Researcher: The target is a resolvase/invertase-type recombinase catalytic domain-containing protein from Streptomyces.

Target sequence: MNSRTEAPHIAYGYLRVLSEAAERAAYAQERDMKCFAEGHGLQLVAVYHEFVCGALDAFDELIESLRYTGARQVLVPSLRHFGESGPLRHALLDRLEFGVEARVHALDELVVGRDAATPLVIGA

Starting minibinder: SRELLEYLKRVFGSPGVQIYRNYGQKLEEEDLENLLEELKEHPEKYTPYKVSQKIVKIIEENEQ

Backbone model:
């Protein structure tokens, strides 16, 4: 009980890897997650991979991990990793935000700015 | 069986454990043994994604 609420600095990653091309891209995406976590004082504990179209087994494991550890941070390369359709994506984000009170960081959007090298190089 | 889990964990690490937990446990023992033999015989042909796809195909065939 008590350990689950004490890990706001712990983060988990989530990836949908539905093709060989996506698998090749995942290496860099995981590296970007690690860099983001380090830059924000987060400990990236694990990255869950959904390898099967239509499956949510890895997402359910992510939810269980967040619940058990008390982690509150989730990293994805983009929000489409929660689904291509709006209703599915919305439902999964709701489970994260309201079900386990997690914050989702979509690296391509926020980008951290530095990943979109142009803005951060300029904006410093 | 445990042999497949240990193989996947050794070769693929955490993704291997995830594959076993989420998909491999759904296979019959005969299919697990055949999969393990295939992976050991052709280790360079397989990645976590490819193993997952192979397992799903076996599951789908068993459901037909």
């Amino acid at each position: 009980m008590n350990s689950r609420t004490e890990a706001p600095h712990i983060a988990y990653g989530y990836l949908r890897v539905l093709s060989e091309a996506a698998e090749r891209a995942a290496y860099a995406q995981e590296r970007d997650m690690k860099c983001f976590a380090e830059g924000h004082g987060l400990q990236l504990v694990a990255v869950y991979h959904e390898f099967v179209c239509g499956a949510l087994d890895a997402f359910d494991e992510l939810i269980e991990s967040l619940r058990y550890t008390g982690a509150r941070q989730v990293l994805v390369p983009s929000l489409r990793h929660f689904g291509e359709s709006g209703p599915l994506r919305h439902a999964l984000l709701d489970r994260l935000e309201f079900g386990v009170e997690a914050r989702v960081h979509a690296l391509d959007e926020l980008v951290v700015g530095r990943d979109a090298a142009t803005p951060l190089v300029i904006g410093a | 069986s445990r042999e497949l889990l240990e193989y996947l964990k050794r070769v693929f690490g955490s993704p291997g454990v995830q594959i076993y937990r989420n998909y491999g446990q759904k296979l019959e023992e005969e299919d697990l043994e055949n999969l393990l033999e295939e992976l050991k015989e052709h280790p360079e042909k397989y990645t976590p994604y490819k193993v997952s796809q192979k397992i799903v195909k076996i599951i789908e065939e068993n459901e037909q």

Modeller: All structures and outcomes here are computed predictions, with no binding measurements behind them.

Researcher: Binder Gln18 hydrogen-bonds to the target's His49 side chain and the backbone of Val47 and His49, and rests against Tyr48. What does Gln18 to Val do?

Modeller: The modelled interface deteriorates sharply, leaving no reliable placement for the binder. Valine's side chain cannot make those bonds, and its branching may also suit the helix poorly.

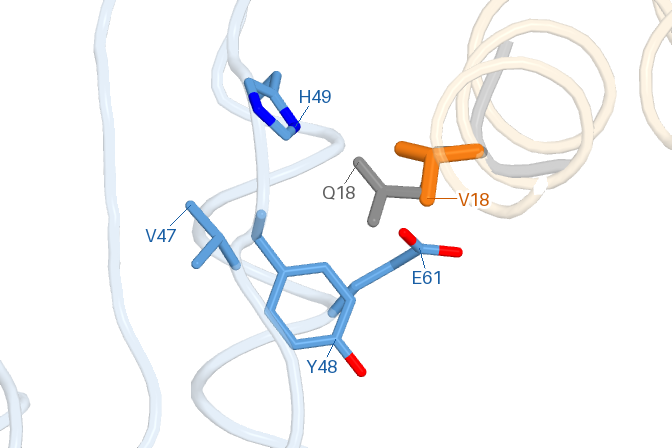
Gln18 to Val is overlaid on the earlier pose, with the old side chain gray, the new orange, and target Val47, Tyr48, His49 and Glu61 blue. In every panel, a dashed line is a polar contact in that particular model; the discussion ignores those that don't recur across predictions.

Researcher: Binder Ser52 sits against target Phe51. What about Ser52 to Trp?

Modeller: It greatly underperforms in silico, with no convincing docking. Tryptophan probably needs more room than this spot offers.

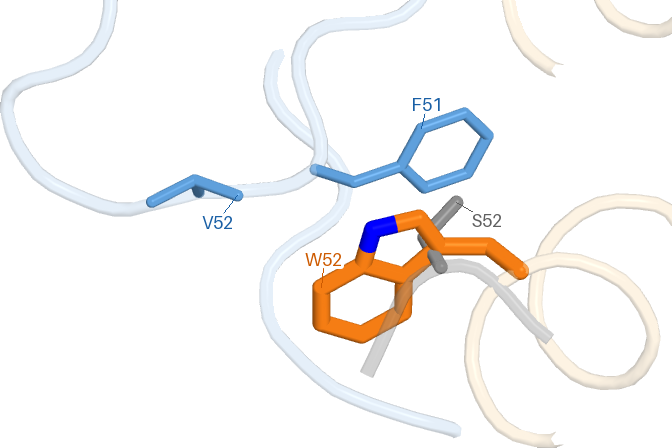
Ser52 to Trp is shown beside target Phe51 and Val52.

Researcher: Take Gln18 to Gly, Asn22 to Lys and Val56 to Glu. Gln18 holds the target's strand, Asn22 touches target Asp57 and hydrogen-bonds to Glu61, and Val56 meets target Val52.

Modeller: This is expected to be a weaker binder. Lys22 forms a salt bridge with target Asp57 and Glu56 still reaches Val52, but Gly18 makes no lasting contact, and binder Tyr23 leaves Val52. Those losses may outweigh the bridge.

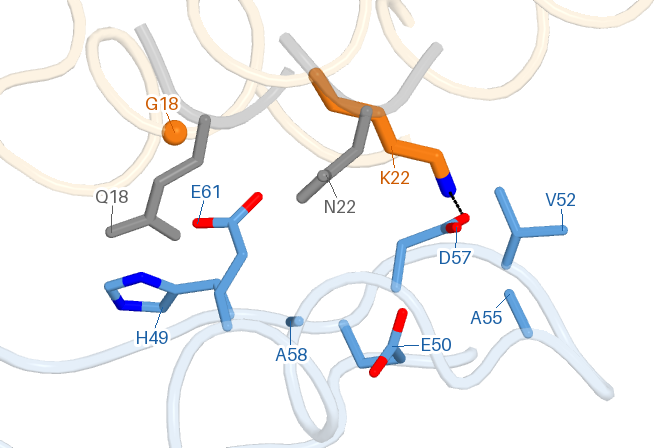
Asn22 to Lys and Gln18 to Gly appear with target His49, Asp57 and Glu61.

Researcher: And Ile19 to Val, Ser52 to Ala and Gln53 to Asn? The first two lie against target Phe51, while Gln53 hydrogen-bonds to its backbone.

Modeller: The modelled interface improves, and all three swaps enter the running best. Each keeps its contact, and binder Arg21 now nestles against its salt-bridge partner, target Glu61. Smaller side chains may seat the helices better, though no single swap can be credited.

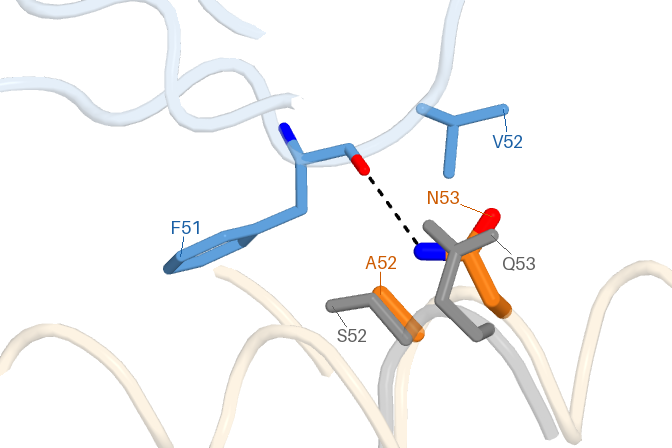
Gln53 to Asn and Ser52 to Ala are drawn with target Phe51 and Val52.

Researcher: On that design, what of Gln18 to Val, Arg21 to Gly and Tyr49 to Glu? Gln18 bonds to the target's strand, Arg21 pairs with its Glu61, and Tyr49 lies across its Leu18, Ser19, Glu20, Glu23 and Phe51.

Modeller: The combination is computed to be highly unfavorable, and placement becomes uncertain. Val18 is already damaging alone, and Glu49 plausibly adds repulsion from the target's glutamates.

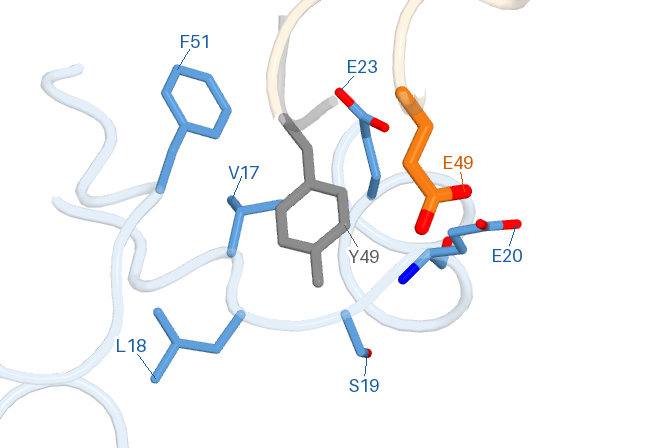
Tyr49 to Glu is overlaid on the earlier pose near target Leu18, Glu20, Glu23 and Phe51.

Researcher: Consider Gln18 to Met, Tyr49 to Ile and Asn53 to Leu. Gln18 and Asn53 bond to target backbone, and Tyr49 covers the patch around target Glu20.

Modeller: That design is far inferior by the score, with no dependable bound arrangement. Hydrophobic side chains cannot replace those hydrogen bonds, which probably contributes, as may losing the ring.

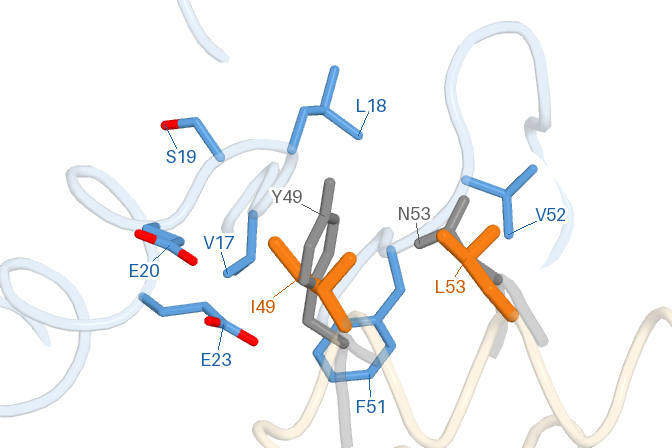
Tyr49 to Ile and Asn53 to Leu appear with target Leu18, Glu20, Glu23 and Phe51.

Researcher: How about Arg21 to Phe, Asn53 to Lys and Asn62 to Arg? Arg21 pairs with target Glu61, Asn53 bonds to target Phe51, and Asn62 has no regular partner.

Modeller: A much weaker binder is expected, and its position is unresolved. Giving up the salt bridge and altering the backbone contact are both plausible causes.

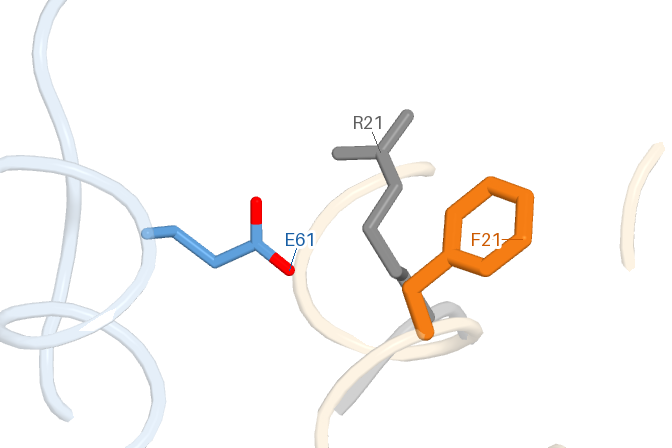
Arg21 to Phe is shown with target Glu61.

Researcher: Binder Pro15 grazes target His49 and Phe51, Thr47 hydrogen-bonds to target Glu23, and Pro48 leans on Phe51. What follows from Pro15 to Ser, Thr47 to Lys and Pro48 to His?

Modeller: The modelled interface deteriorates badly, without a trustworthy docking. Thr47 and Pro48 may shape the start of the helix carrying Tyr49, so replacing them could displace that ring.

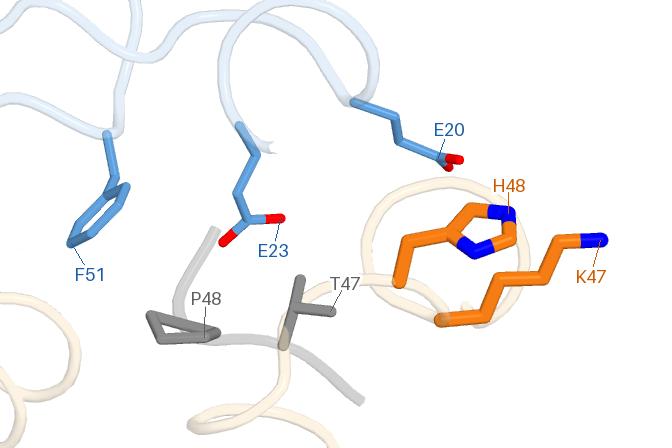
Pro48 to His and Thr47 to Lys are overlaid on the earlier pose by target Glu20, Glu23 and Phe51.

Researcher: What about Gln18 to His, Tyr49 to Glu and Ala52 to Leu? Gln18 holds the target's strand, and both others touch its Phe51.

Modeller: This underperforms heavily in silico, and no clear complex emerges. Leucine may crowd Phe51, as suspected for tryptophan, but either companion swap could also be responsible.

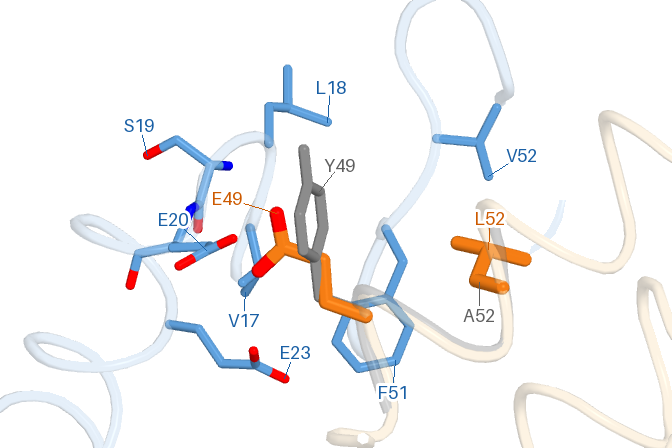
Tyr49 to Glu and Ala52 to Leu are overlaid on the earlier pose near target Glu20, Glu23 and Phe51.

Researcher: Now Lys50 to Phe, Asn53 to Tyr and Val56 to Leu. Lys50 forms a salt bridge with target Glu20, Asn53 bonds to target Phe51, and Val56 touches target Val52.

Modeller: Together they are computed to be very unfavorable. The binder cannot be placed reliably, perhaps because a charge pair disappears while bulk is added along one helix face.

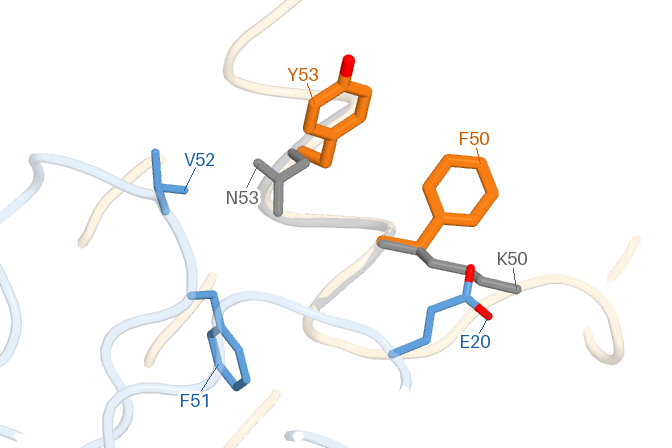
Asn53 to Tyr and Lys50 to Phe are overlaid on the earlier pose with target Glu20, Phe51 and Val52.

Researcher: Binder Tyr23 rests on target Val52. What does Tyr23 to Pro give?

Modeller: A design that is greatly inferior by the score. The binder docks differently, and Pro23 has no persistent contact. Proline lacks a backbone amide hydrogen and probably disturbs this helix.

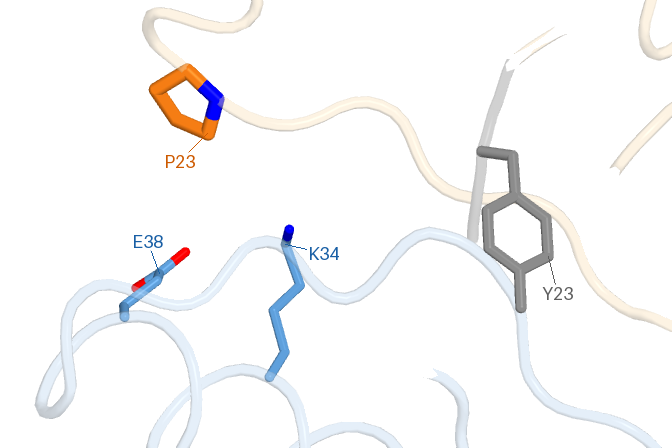
Tyr23 to Pro is shown with the old binder overlaid on the new pose, near target Lys34 and Glu38.

Researcher: What happens with Val19 to Met, Arg21 to His and Thr47 to Arg? Val19 lies against target Phe51, Arg21 pairs with target Glu61, and Thr47, in a loop, hydrogen-bonds to target Glu23.

Modeller: The modelled interface deteriorates severely, and where the binder sits is unclear. Methionine may crowd Phe51, the shorter and mostly neutral histidine probably loses the salt bridge, and arginine may fit poorly where threonine bonds at close range. Their effects cannot be separated.

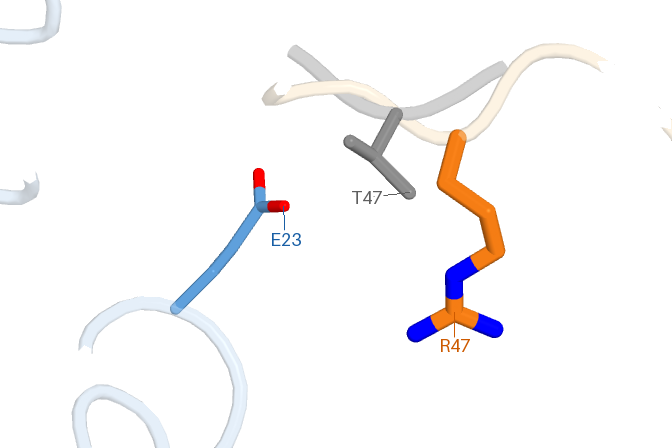
Thr47 to Arg is overlaid on the earlier pose beside target Glu23.

Researcher: And Lys26 to His, Tyr49 to Lys and Asn53 to Ile? Lys26 only brushes target Asp57, Tyr49 covers the target's Glu20 patch, and Asn53 bonds to its Phe51.

Modeller: It is expected to be a far weaker binder, with no settled orientation. Lysine might suit the acidic patch, but apparently cannot offset losing the ring and Asn53's bond.

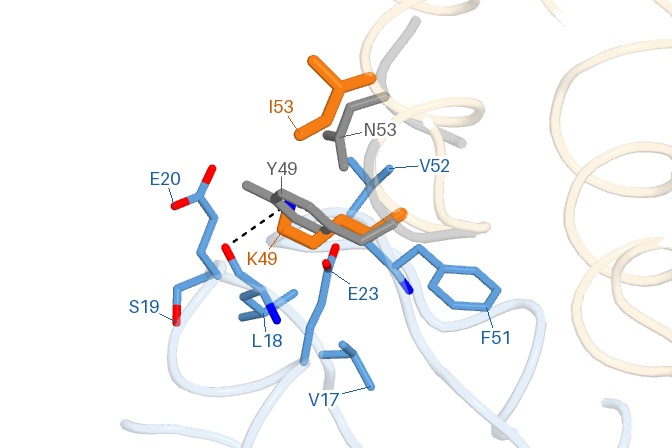
Tyr49 to Lys and Asn53 to Ile appear with target Leu18, Glu20, Glu23 and Phe51.

Researcher: Consider Pro15 to Val, Tyr23 to Phe and Thr47 to Ser. Pro15 skims target His49 and Phe51, Tyr23 rests on target Val52, and Thr47 both presses against and hydrogen-bonds to target Glu23.

Modeller: The design underperforms in silico. Val15 sits against Phe51, Phe23 stays on Val52, and Ser47 keeps the bond to Glu23 but not the close packing. Binder Gln18 also loses its bond to the backbone of target Val47, so a shift in its helix may be part of the cost.

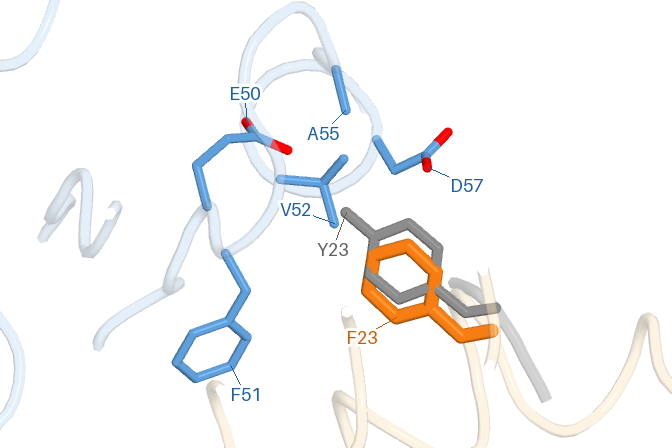
Tyr23 to Phe is drawn with target Phe51, Val52, Ala55 and Asp57.

Researcher: In the running best, binder Asn22 touches only target Asp57. What does Asn22 to His do?

Modeller: This swap is computed to be favorable and joins the running best. His22 keeps the Asp57 contact, reaches target Ala58 and hydrogen-bonds to target Glu61. Binder Arg21 no longer nestles against Glu61, though their salt bridge remains. The ring probably spans this acidic stretch of helix better than asparagine does.

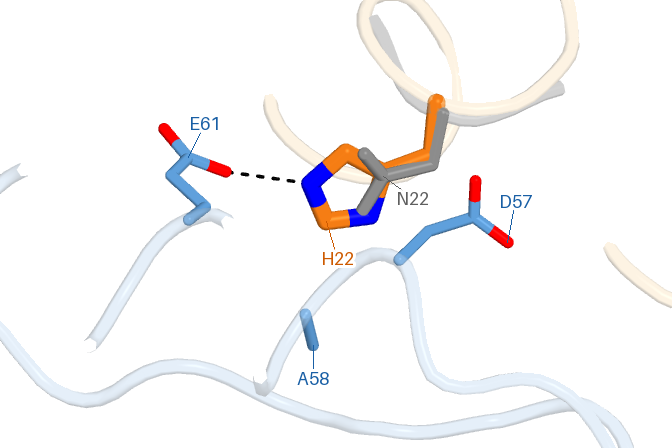
Asn22 to His is shown with target Asp57, Ala58 and Glu61.

Researcher: From there, what about Tyr23 to Arg, Glu28 to Pro and Leu32 to Lys? Tyr23 now touches target Val52 and Asp57 and hydrogen-bonds to the latter. Glu28, in a loop, and Leu32, in the following helix, have no regular target partners.

Modeller: The result is superior by the score, and all three swaps are kept. Arg23 gives up the tyrosine's contacts for a salt bridge with Asp57, while Pro28 and Lys32 make no lasting target contact. The charge pair is a plausible reason, but the other swaps could help through loop rigidity or overall charge.

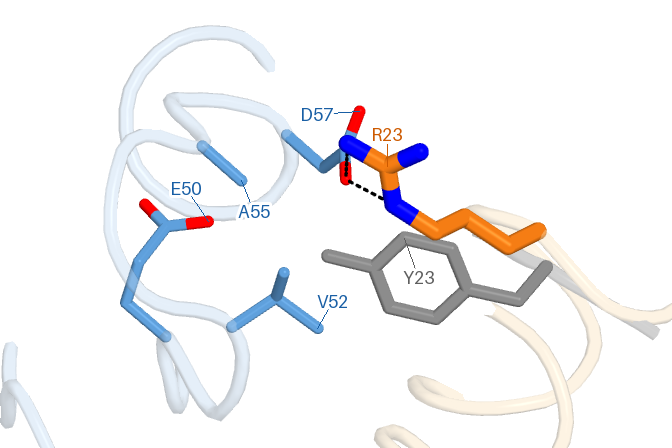
Tyr23 to Arg appears with target Glu50, Val52, Ala55 and Asp57.

Researcher: Which design is best overall?

Modeller: That one, which far outperforms the start in silico. It carries Ile19 to Val, Asn22 to His, Tyr23 to Arg, Glu28 to Pro, Leu32 to Lys, Ser52 to Ala and Gln53 to Asn.

Final minibinder: SRELLEYLKRVFGSPGVQVYRHRGQKLPEEDKENLLEELKEHPEKYTPYKVANKIVKIIEENEQ

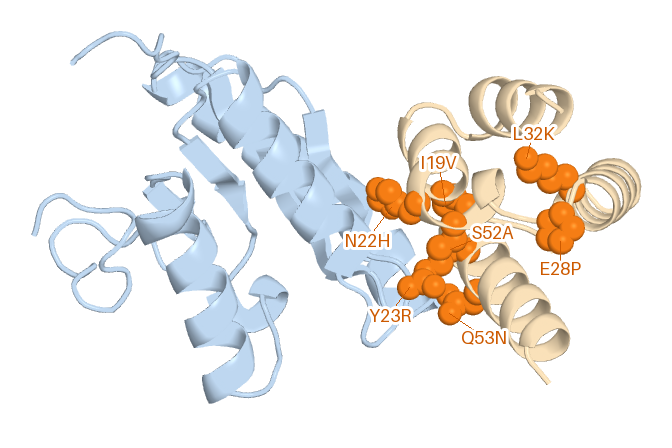
The final complex has the target pale blue and the binder pale orange, with side chains that differ from the start as orange spheres.

Researcher: What does this target want from a binder?

Modeller: The predictions favor compact side chains around target Phe51, supplied by binder Pro15, Val19, Pro48 and Ala52, with Val56 on target Val52. They also favor amides that bond to the target's backbone, at Gln18 and Asn53, and a broad aromatic contact at Tyr49. Of those three, only Gln18 is swapped alone, so its case is the clearest.

Around that core, the preferred designs meet the target's acids with positive charges or hydrogen-bond donors: binder Arg21 and His22 for target Glu61, Arg23 for Asp57, Lys50 for Glu20, and Thr47 for Glu23. The predictions argue against losing the amide at binder position 18, adding bulk at 52 and placing proline at 23. With less certainty, since the swaps come in groups, they also disfavor replacing Tyr49, Arg21 or Thr47, or putting a hydrophobic side chain at 53.